# Tuning a nanobody against a Bifidobacterium DUF4176 protein

The target is a DUF4176 domain-containing protein from an unclassified Bifidobacterium.

Target sequence: MFRTDEWLPIGSVVHVEDTNRLLMIAGAMQRDEATGKLWDYMGYPYPEGSTDPLKGVLFNKSGVDGVYSIGYLPAEGLNYLQMLKENEPEYLKAKEQAGSGADSVPADDGDEPAGDGGEA

Starting nanobody, numbered sequentially along the chain: QVQLQESGGGLVQPGGSLRLSCAASGSVSDILVIGWYRQAPGKQRELVAAIVNGTRPEYADSVKGRFTISRDNAKNTVYLQMNSLKPEDTAVYYCTAILYSNLRFYWGQGTQVTVSS

Predicted complex (target, then binder):
């Protein structure tokens, strides 16, 4: 199944709508510090990973249109998925209050938003 | 969809042993994870042991060396051999599966394990 409202494990490789690279999931329930918005996932381009840690891509479960690999699930990973599920109601409440994350925000190189530099 | 039927719980003295069984049916070829979680009164469910997509079994630290998970693929049945049982192992044990196609947790009805003198 390529679409789900359940949490994908960290390390899963996915495709996100309107992006041109596969992404490896590296974080869940992520806050964008610049906007305060919450996003279901942060990922890095696959297979390169985090060659530039500032180039993570924020996206939501709804933007995932393909799952190419499910991340490794050790005991700690299985407990982590259960914890995400148990915290999801509070997370969704906080996400709604933070203005609901937009669609995916692909930042392949990370310099797209720095147009003027002076506007901040 | 998958159905899970566990058995083998009971009352046992500290240091004793029990073997739990879980028979899976339905979409068994879609199983990504099959294993056991447990929930003690007033606590959250926690992983005990699982087999993930043909990899080596995974165990919680608290049960390593005492519990062994195994699978009979021909019968679609997973077993949990629990040795050297301790009072803190007292819990309801749930057979649990996660499917590839939806990543949803499926749960059996649970079987009580009580370790007490």
């Amino acid at each position: 199944m390529f679409r789900t409202d359940e949490w994908l494990p960290i390390g899963s490789v996915v495709h996100v709508e309107d992006t041109n690279r596969l992404l490896m999931i590296a974080g869940a329930m992520q806050r964008d510090e610049a906007t305060g918005k919450l996003w279901d996932y942060m990922g890095y381009p696959y297979p390169e990973g985090s060659t530039d840690p500032l180039k993570g891509v924020l996206f939501n479960k709804s933007g995932v249109d393909g799952v190419y690999s499910i991340g490794y699930l050790p005991a700690e990973g299985l407990n982590y998925l259960q914890m995400l599920k148990e915290n999801e109601p509070e997370y969704l409440k906080a996400k709604e209050q933070a203005g609901s994350g937009a669609d995916s925000v692909p930042a392949d190189d990370g310099d797209e938003p720095a147009g003027d530099g002076g506007e901040a | 969809q998958v159905q899970l039927q566990e058995s083998g719980g009971g009352l046992v003295q500290p240091g004793g042993s029990l073997r739990l069984s879980c028979a899976a049916s339905g979409s068994v070829s879609d199983i990504l994870v099959i294993g056991w979680y447990r929930q003690a009164p007033g606590k959250q469910r926690e992983l005990v042991a699982a087999i993930v997509n043909g990899t080596r079994p995974e165990y919680a630290d608290s049960v390593k060396g005492r519990f062994t998970i195994s699978r009979d693929n021909a019968k679609n049945t997973v077993y949990l051999q629990m040795n050297s049982l301790k009072p803190e192992d007292t819990a309801v044990y749930y057979c649990t599966a996660i499917l590839y196609s939806n990543l949803r947790f499926y749960w059996g009805q649970g079987t009580q394990v009580t370790v007490s003198s």

All structures and binding effects here are computed predictions that only experiments could confirm.

## 1. What does E to H at position 58 do?

Result: Predicted affinity falls sharply, and the starting design remains the parent, the best so far. The binder's E58, in CDR2, hydrogen-bonds to target Y72 and rests against P74 and A75. With histidine, the nanobody cannot be placed reliably. A stiffer, mostly neutral ring may be unable to reproduce glutamate's interactions.

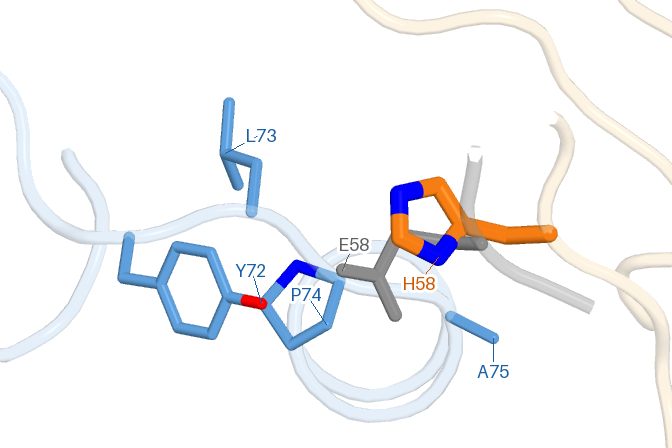
E to H at position 58 beside target Y72 to A75, with the old side chain gray, the new one orange and target residues blue. The close-ups each come from a single predicted structure, whose polar contacts are dashed; the text follows the consensus of the predictions, so the two can differ.

## 2. What about L to S at position 32 with F to Y at position 105?

Result: The pair is predicted to diminish binding greatly and is dropped. In the parent, L32 of CDR1 grazes target I70 and L73, while F105 of CDR3 sits against target L81. The candidate has no dependable modelled complex. Both changes bring hydroxyls toward greasy surfaces, so either could be responsible.

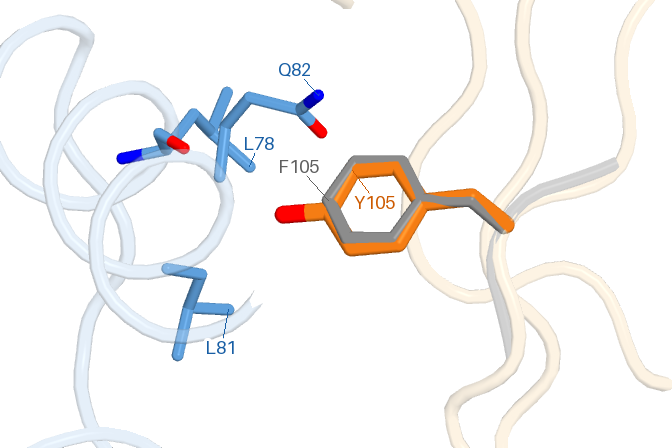
F to Y at position 105, overlaid on the parent near target L78, L81 and Q82.

## 3. How do I to V at position 98 and L to S at position 103 fare?

Result: Predicted affinity is much lower, so the parent stays. Within CDR3, I98 only brushes target L78, whereas L103 nestles against target L8 and I70. How the candidate docks is uncertain. Losing leucine's hydrophobic bulk is a plausible cause, although the shorter valine may contribute.

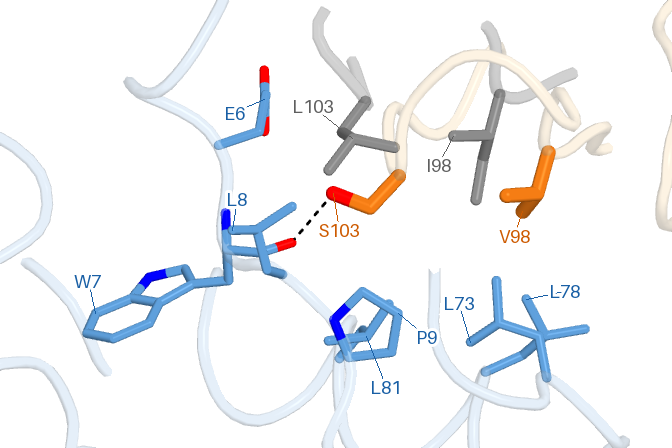
I to V at position 98 and L to S at position 103, with target L8, P9, L78 and L81.

## 4. What follows from L to S at position 32 and S to T at position 101?

Result: Predicted affinity falls steeply, and neither change is kept. The parent's L32 lies at the edge of target I70 and L73, and its S101 has no consistent partner. No trustworthy arrangement emerges for the candidate. Serine 32 also appears in candidate 2, which raises suspicion without isolating its effect.

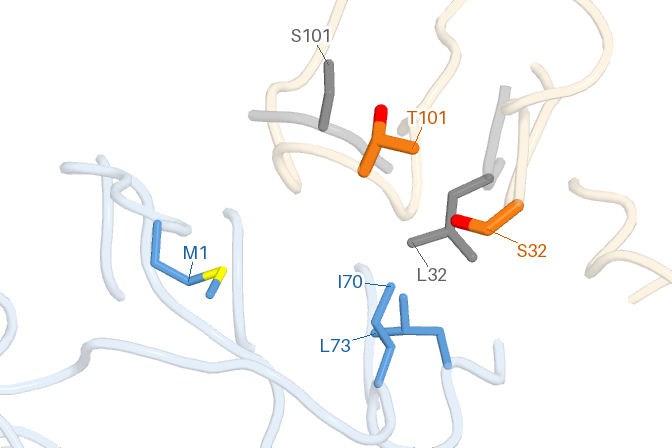
L to S at position 32 and S to T at position 101, with target M1, I70 and L73.

## 5. What if S to T at position 101 accompanies L to D at position 103?

Result: This candidate's predicted affinity is far lower, and the parent stands. Binder S101 makes no lasting contact, but L103 lies against target L8 and I70. Aspartate would bring a charge to that nonpolar patch, where shedding water is costly. This remains an inference, since the new complex cannot be modelled reliably.

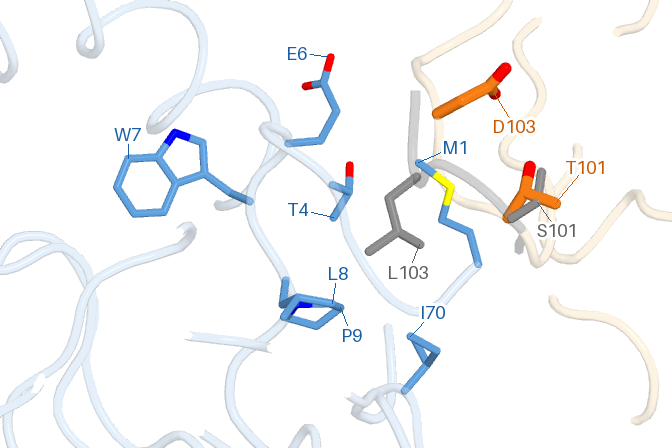
S to T at position 101 and L to D at position 103, overlaid on the parent near target E6, L8, P9 and I70.

## 6. What do L to M at position 103 and F to W at position 105 do?

Result: Together they are predicted to boost binding greatly, and the candidate becomes the parent. Binder M103 keeps leucine's contacts with target L8 and I70 and adds P9. Binder W105 retains target L81 and extends to Q82.

Flexible methionine and broad tryptophan both preserve hydrophobic character while reaching farther. Fuller coverage of the target probably explains the gain, though their shares cannot be separated.

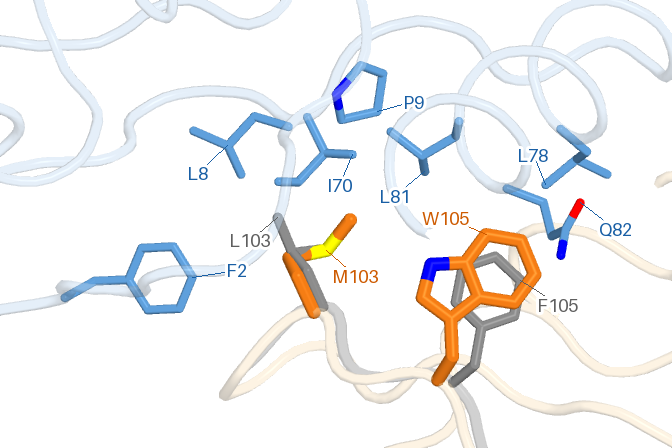
L to M at position 103 and F to W at position 105, with target L8, P9, I70, L81 and Q82.

## 7. How about E to R at position 58 with Y to F at position 59?

Result: Predicted affinity falls, and both changes are set aside. In this parent, E58 hydrogen-bonds to the backbone of target A75. Arginine bonds to the target's L73 backbone instead, while still lying against P74 and A75. Binder residue 59 skims A75 either way. The reversed charge or relocated bond may be less favorable, but the missing tyrosine hydroxyl could also matter.

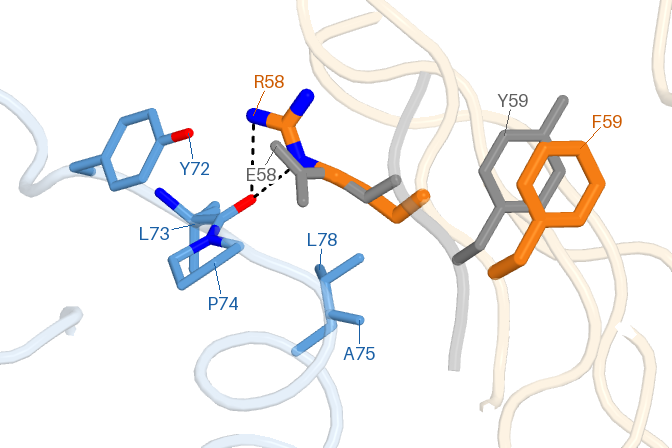
E to R at position 58 and Y to F at position 59, near target L73, P74 and A75.

## 8. What happens with P to I at position 57?

Result: Predicted affinity rises, and isoleucine carries forward. Neither side chain at this CDR2 position touches the target consistently, so contacts do not explain the gain. Removing proline's backbone constraint might help the neighboring binder residues, R56 and E58, settle into place.

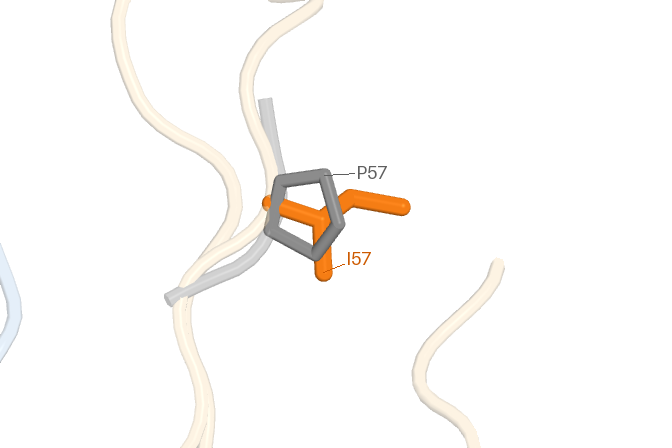
P to I at position 57, with no target residue near enough to draw.

## 9. What does R to L at position 56 do?

Result: The change is predicted to diminish binding sharply and is discarded. The parent's R56, in CDR2, leans on target Y72 and hydrogen-bonds to the L73 backbone. Leucine still meets Y72, but its side chain cannot make that bond.

In the binder's framework, Y37 loses its hydrogen bond to the target's L78 backbone, and the L47 backbone loses its bond to target N79. A new backbone hydrogen bond from binder R45 to target Q82 apparently cannot compensate.

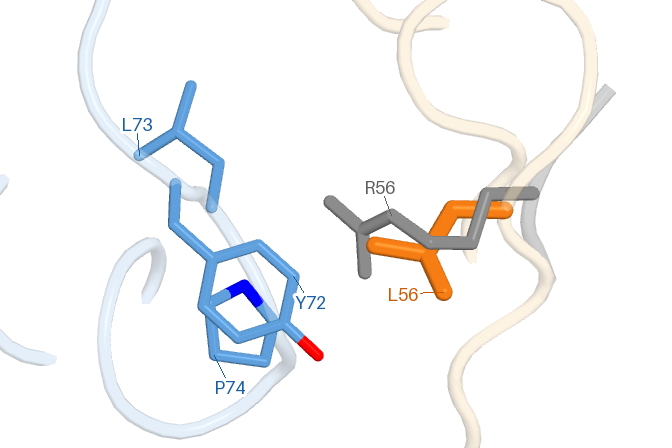
R to L at position 56, beside target Y72, L73 and P74.

## 10. How do L to S at position 32 and Y to F at position 59 fare?

Result: Predicted affinity is much lower, leaving the parent in place. Its L32 lightly touches target I70 and L73, and its Y59 brushes target A75. The candidate's placement is unresolved, as in both earlier pairings with serine 32. Leucine may matter more than its faint contacts suggest, perhaps by shaping CDR1.

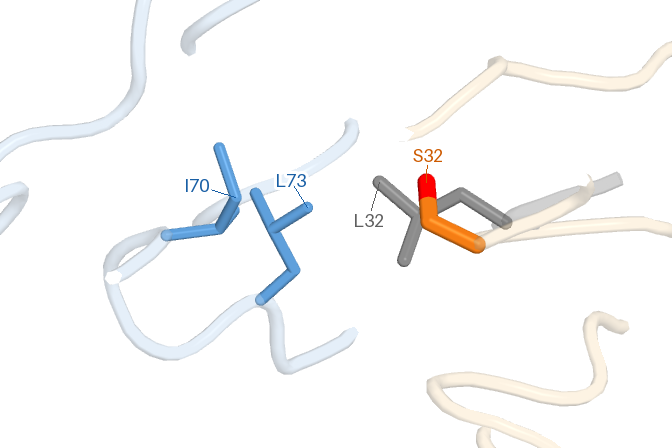
L to S at position 32, near target I70 and L73.

## 11. What about A to S at position 50 with I to V at position 98?

Result: Predicted affinity falls a long way, so neither is adopted. Binder A50, in CDR2, just reaches target L78, and binder I98 grazes L78 and L81. The candidate yields no reliable complex to inspect. Adding polarity or removing bulk around target L78 could unsettle a close hydrophobic fit.

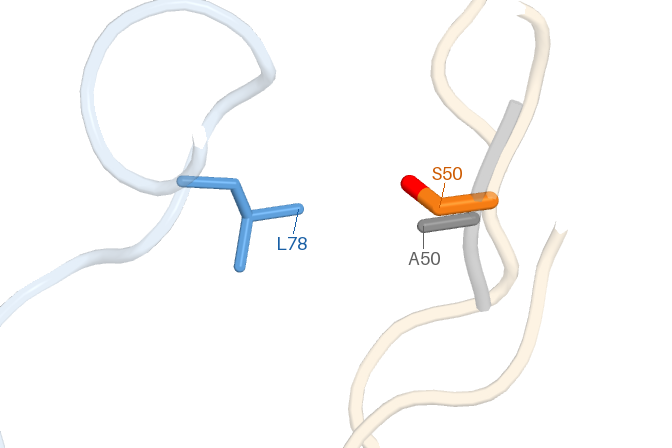
A to S at position 50, beside target L78.

## 12. What follows from Y to E at position 59 and Y to R at position 100?

Result: Predicted affinity is higher, making this the new parent. Binder residue 59 still only skims target A75, while R100 keeps a faint contact with target F2 and adds one with I70. Elsewhere, binder L32 now presses against target I70, and W105 reaches target K85. The benefit may therefore be indirect, and neither change can be credited alone.

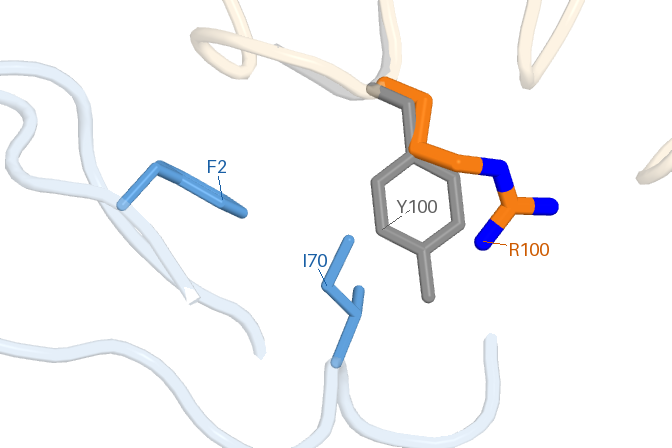
Y to R at position 100, near target F2 and I70.

## 13. What happens with A to F at position 50?

Result: Predicted affinity falls heavily, and alanine stays. Where alanine scarcely meets target L78, phenylalanine lies against both A75 and L78. However, the framework hydrogen bonds from binder Y37 and L47 to target L78 and N79 disappear. The ring may act as a wedge, gaining local contact at the expense of the surrounding fit.

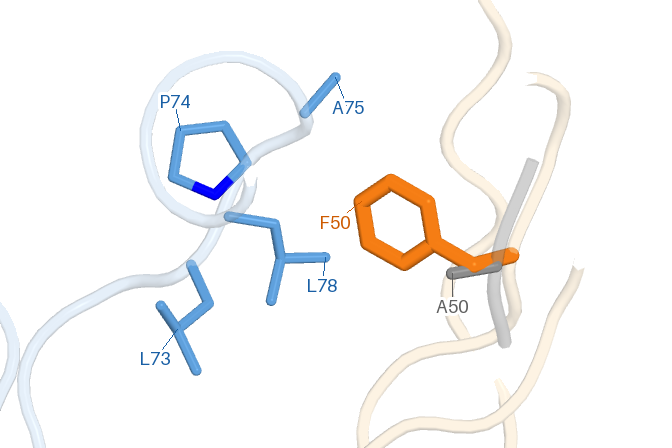
A to F at position 50, with target L73, P74, A75 and L78.

## 14. What do R to S at position 56 and R to I at position 104 do?

Result: They are predicted to diminish binding, and the parent keeps both arginines. Serine 56 gives up the contact with target Y72 and the bond to the L73 backbone. In CDR3, isoleucine 104 trades salt bridges to target D5 and E6 for a glancing touch on E6.

The binder's Y37 and L47 hydrogen bonds also vanish, as does M103's contact with target F2. Lost polar interactions at either site could account for the decline.

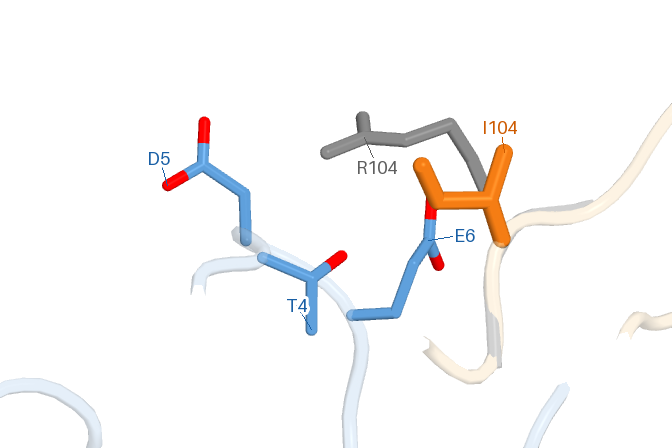
R to I at position 104, beside target T4, D5 and E6.

## 15. How about V to L at position 52 with S to M at position 101?

Result: Predicted affinity is far lower, and the pair is dropped. In CDR2, V52 grazes target L73 and L78, whereas leucine sits firmly against L73. Binder residue 101 brushes target F2 before and after. Meanwhile, binder L32 and W105 lose their packing with target I70 and K85, respectively, suggesting that extra bulk shifts the interface unfavorably.

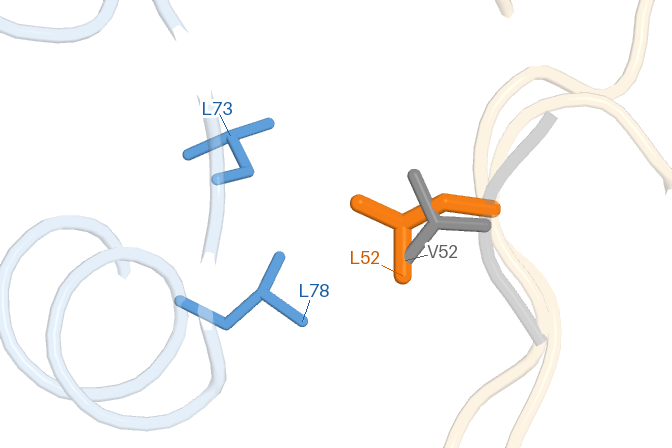
V to L at position 52, near target L73 and L78.

## 16. What if V to L at position 33 accompanies M to Q at position 103?

Result: Predicted affinity falls sharply, so the parent holds. The nanobody docks differently, with CDR1 residue 33 moving from target L78 to I70. Binder M103 covers target F2, L8, P9 and I70, but glutamine meets L8, K61 and V64 and hydrogen-bonds to the E6 backbone. Either the larger leucine or the polar amide could disfavor the parent's orientation.

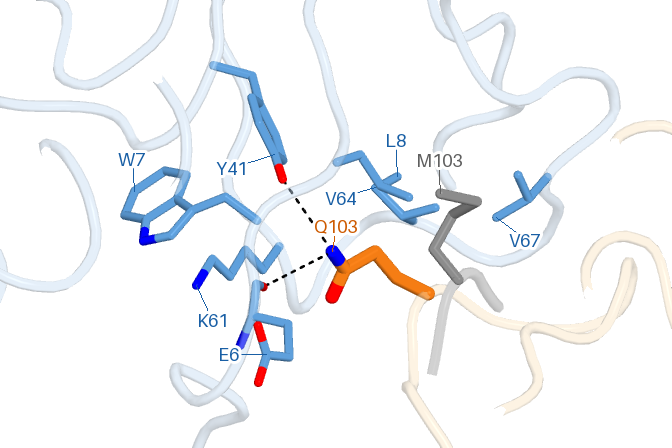
M to Q at position 103, with the binders superimposed near target E6, L8, K61 and V64.

## 17. What does R to K at position 104 do?

Result: Predicted affinity is essentially unchanged, and the parent is retained. Binder R104 forms salt bridges with target D5 and E6 and also rests against E6. Lysine keeps only the bridge to D5, which suggests that a positive charge there supplies much of the benefit.

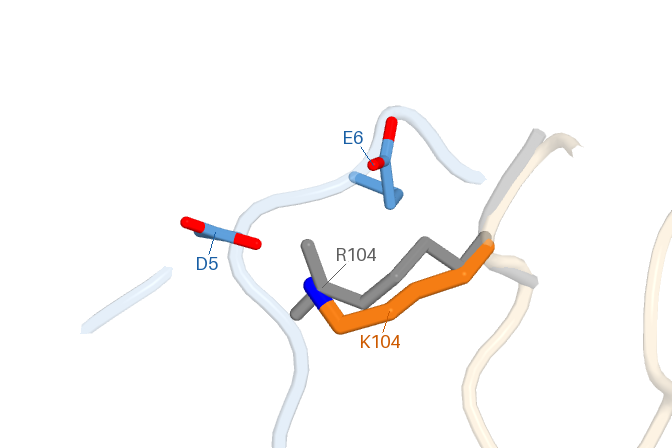
R to K at position 104, beside target D5 and E6.

## The resulting design

Candidate 12 is the best overall, with much higher predicted affinity than the start and a confidently modelled interface. It carries P to I at position 57, Y to E at position 59, Y to R at position 100, L to M at position 103 and F to W at position 105.

Final sequence: QVQLQESGGGLVQPGGSLRLSCAASGSVSDILVIGWYRQAPGKQRELVAAIVNGTRIEEADSVKGRFTISRDNAKNTVYLQMNSLKPEDTAVYYCTAILRSNMRWYWGQGTQVTVSS

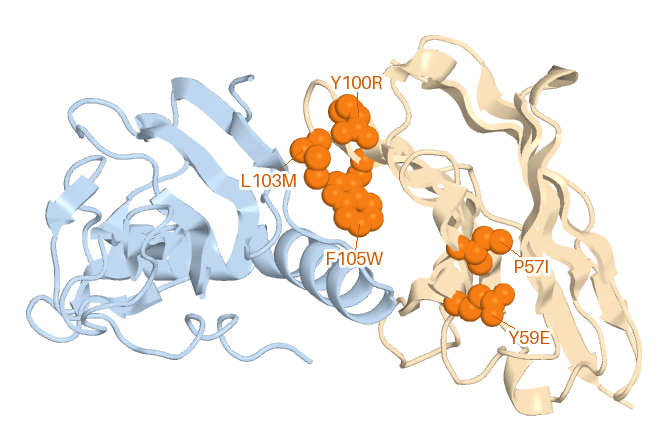
The final complex, with the target pale blue, the binder pale orange and side chains that differ from the start as orange spheres.

## What this target wants from a binder

The predictions favor long or broad hydrophobic side chains in CDR3: methionine at 103 against target F2, L8, P9 and I70, paired with tryptophan at 105 across L81, Q82 and K85. Between them, arginine or lysine at 104 complements the target's acidic D5 and E6 patch, while the binder's N102 backbone bonds to target T4.

In CDR2, they favor R56 and E58, which hydrogen-bond to the target backbone at L73 and A75. Binder L32 covers target I70, and V33 meets L78. The framework also participates: Y37 and L47 bond to target L78 and N79, while R45 and W107 flank Q82. Isoleucine 57 and the E59 and R100 pair appear helpful despite little direct contact.

Position 50 is best left as alanine, and replacing R56 with leucine is disfavored. Serine at 32, polar residues at 103 and extra bulk at 33 or 52 also look risky, although each appears only in paired changes. Overall, the predictions favor added hydrophobic contact as long as the existing packing and hydrogen bonds survive.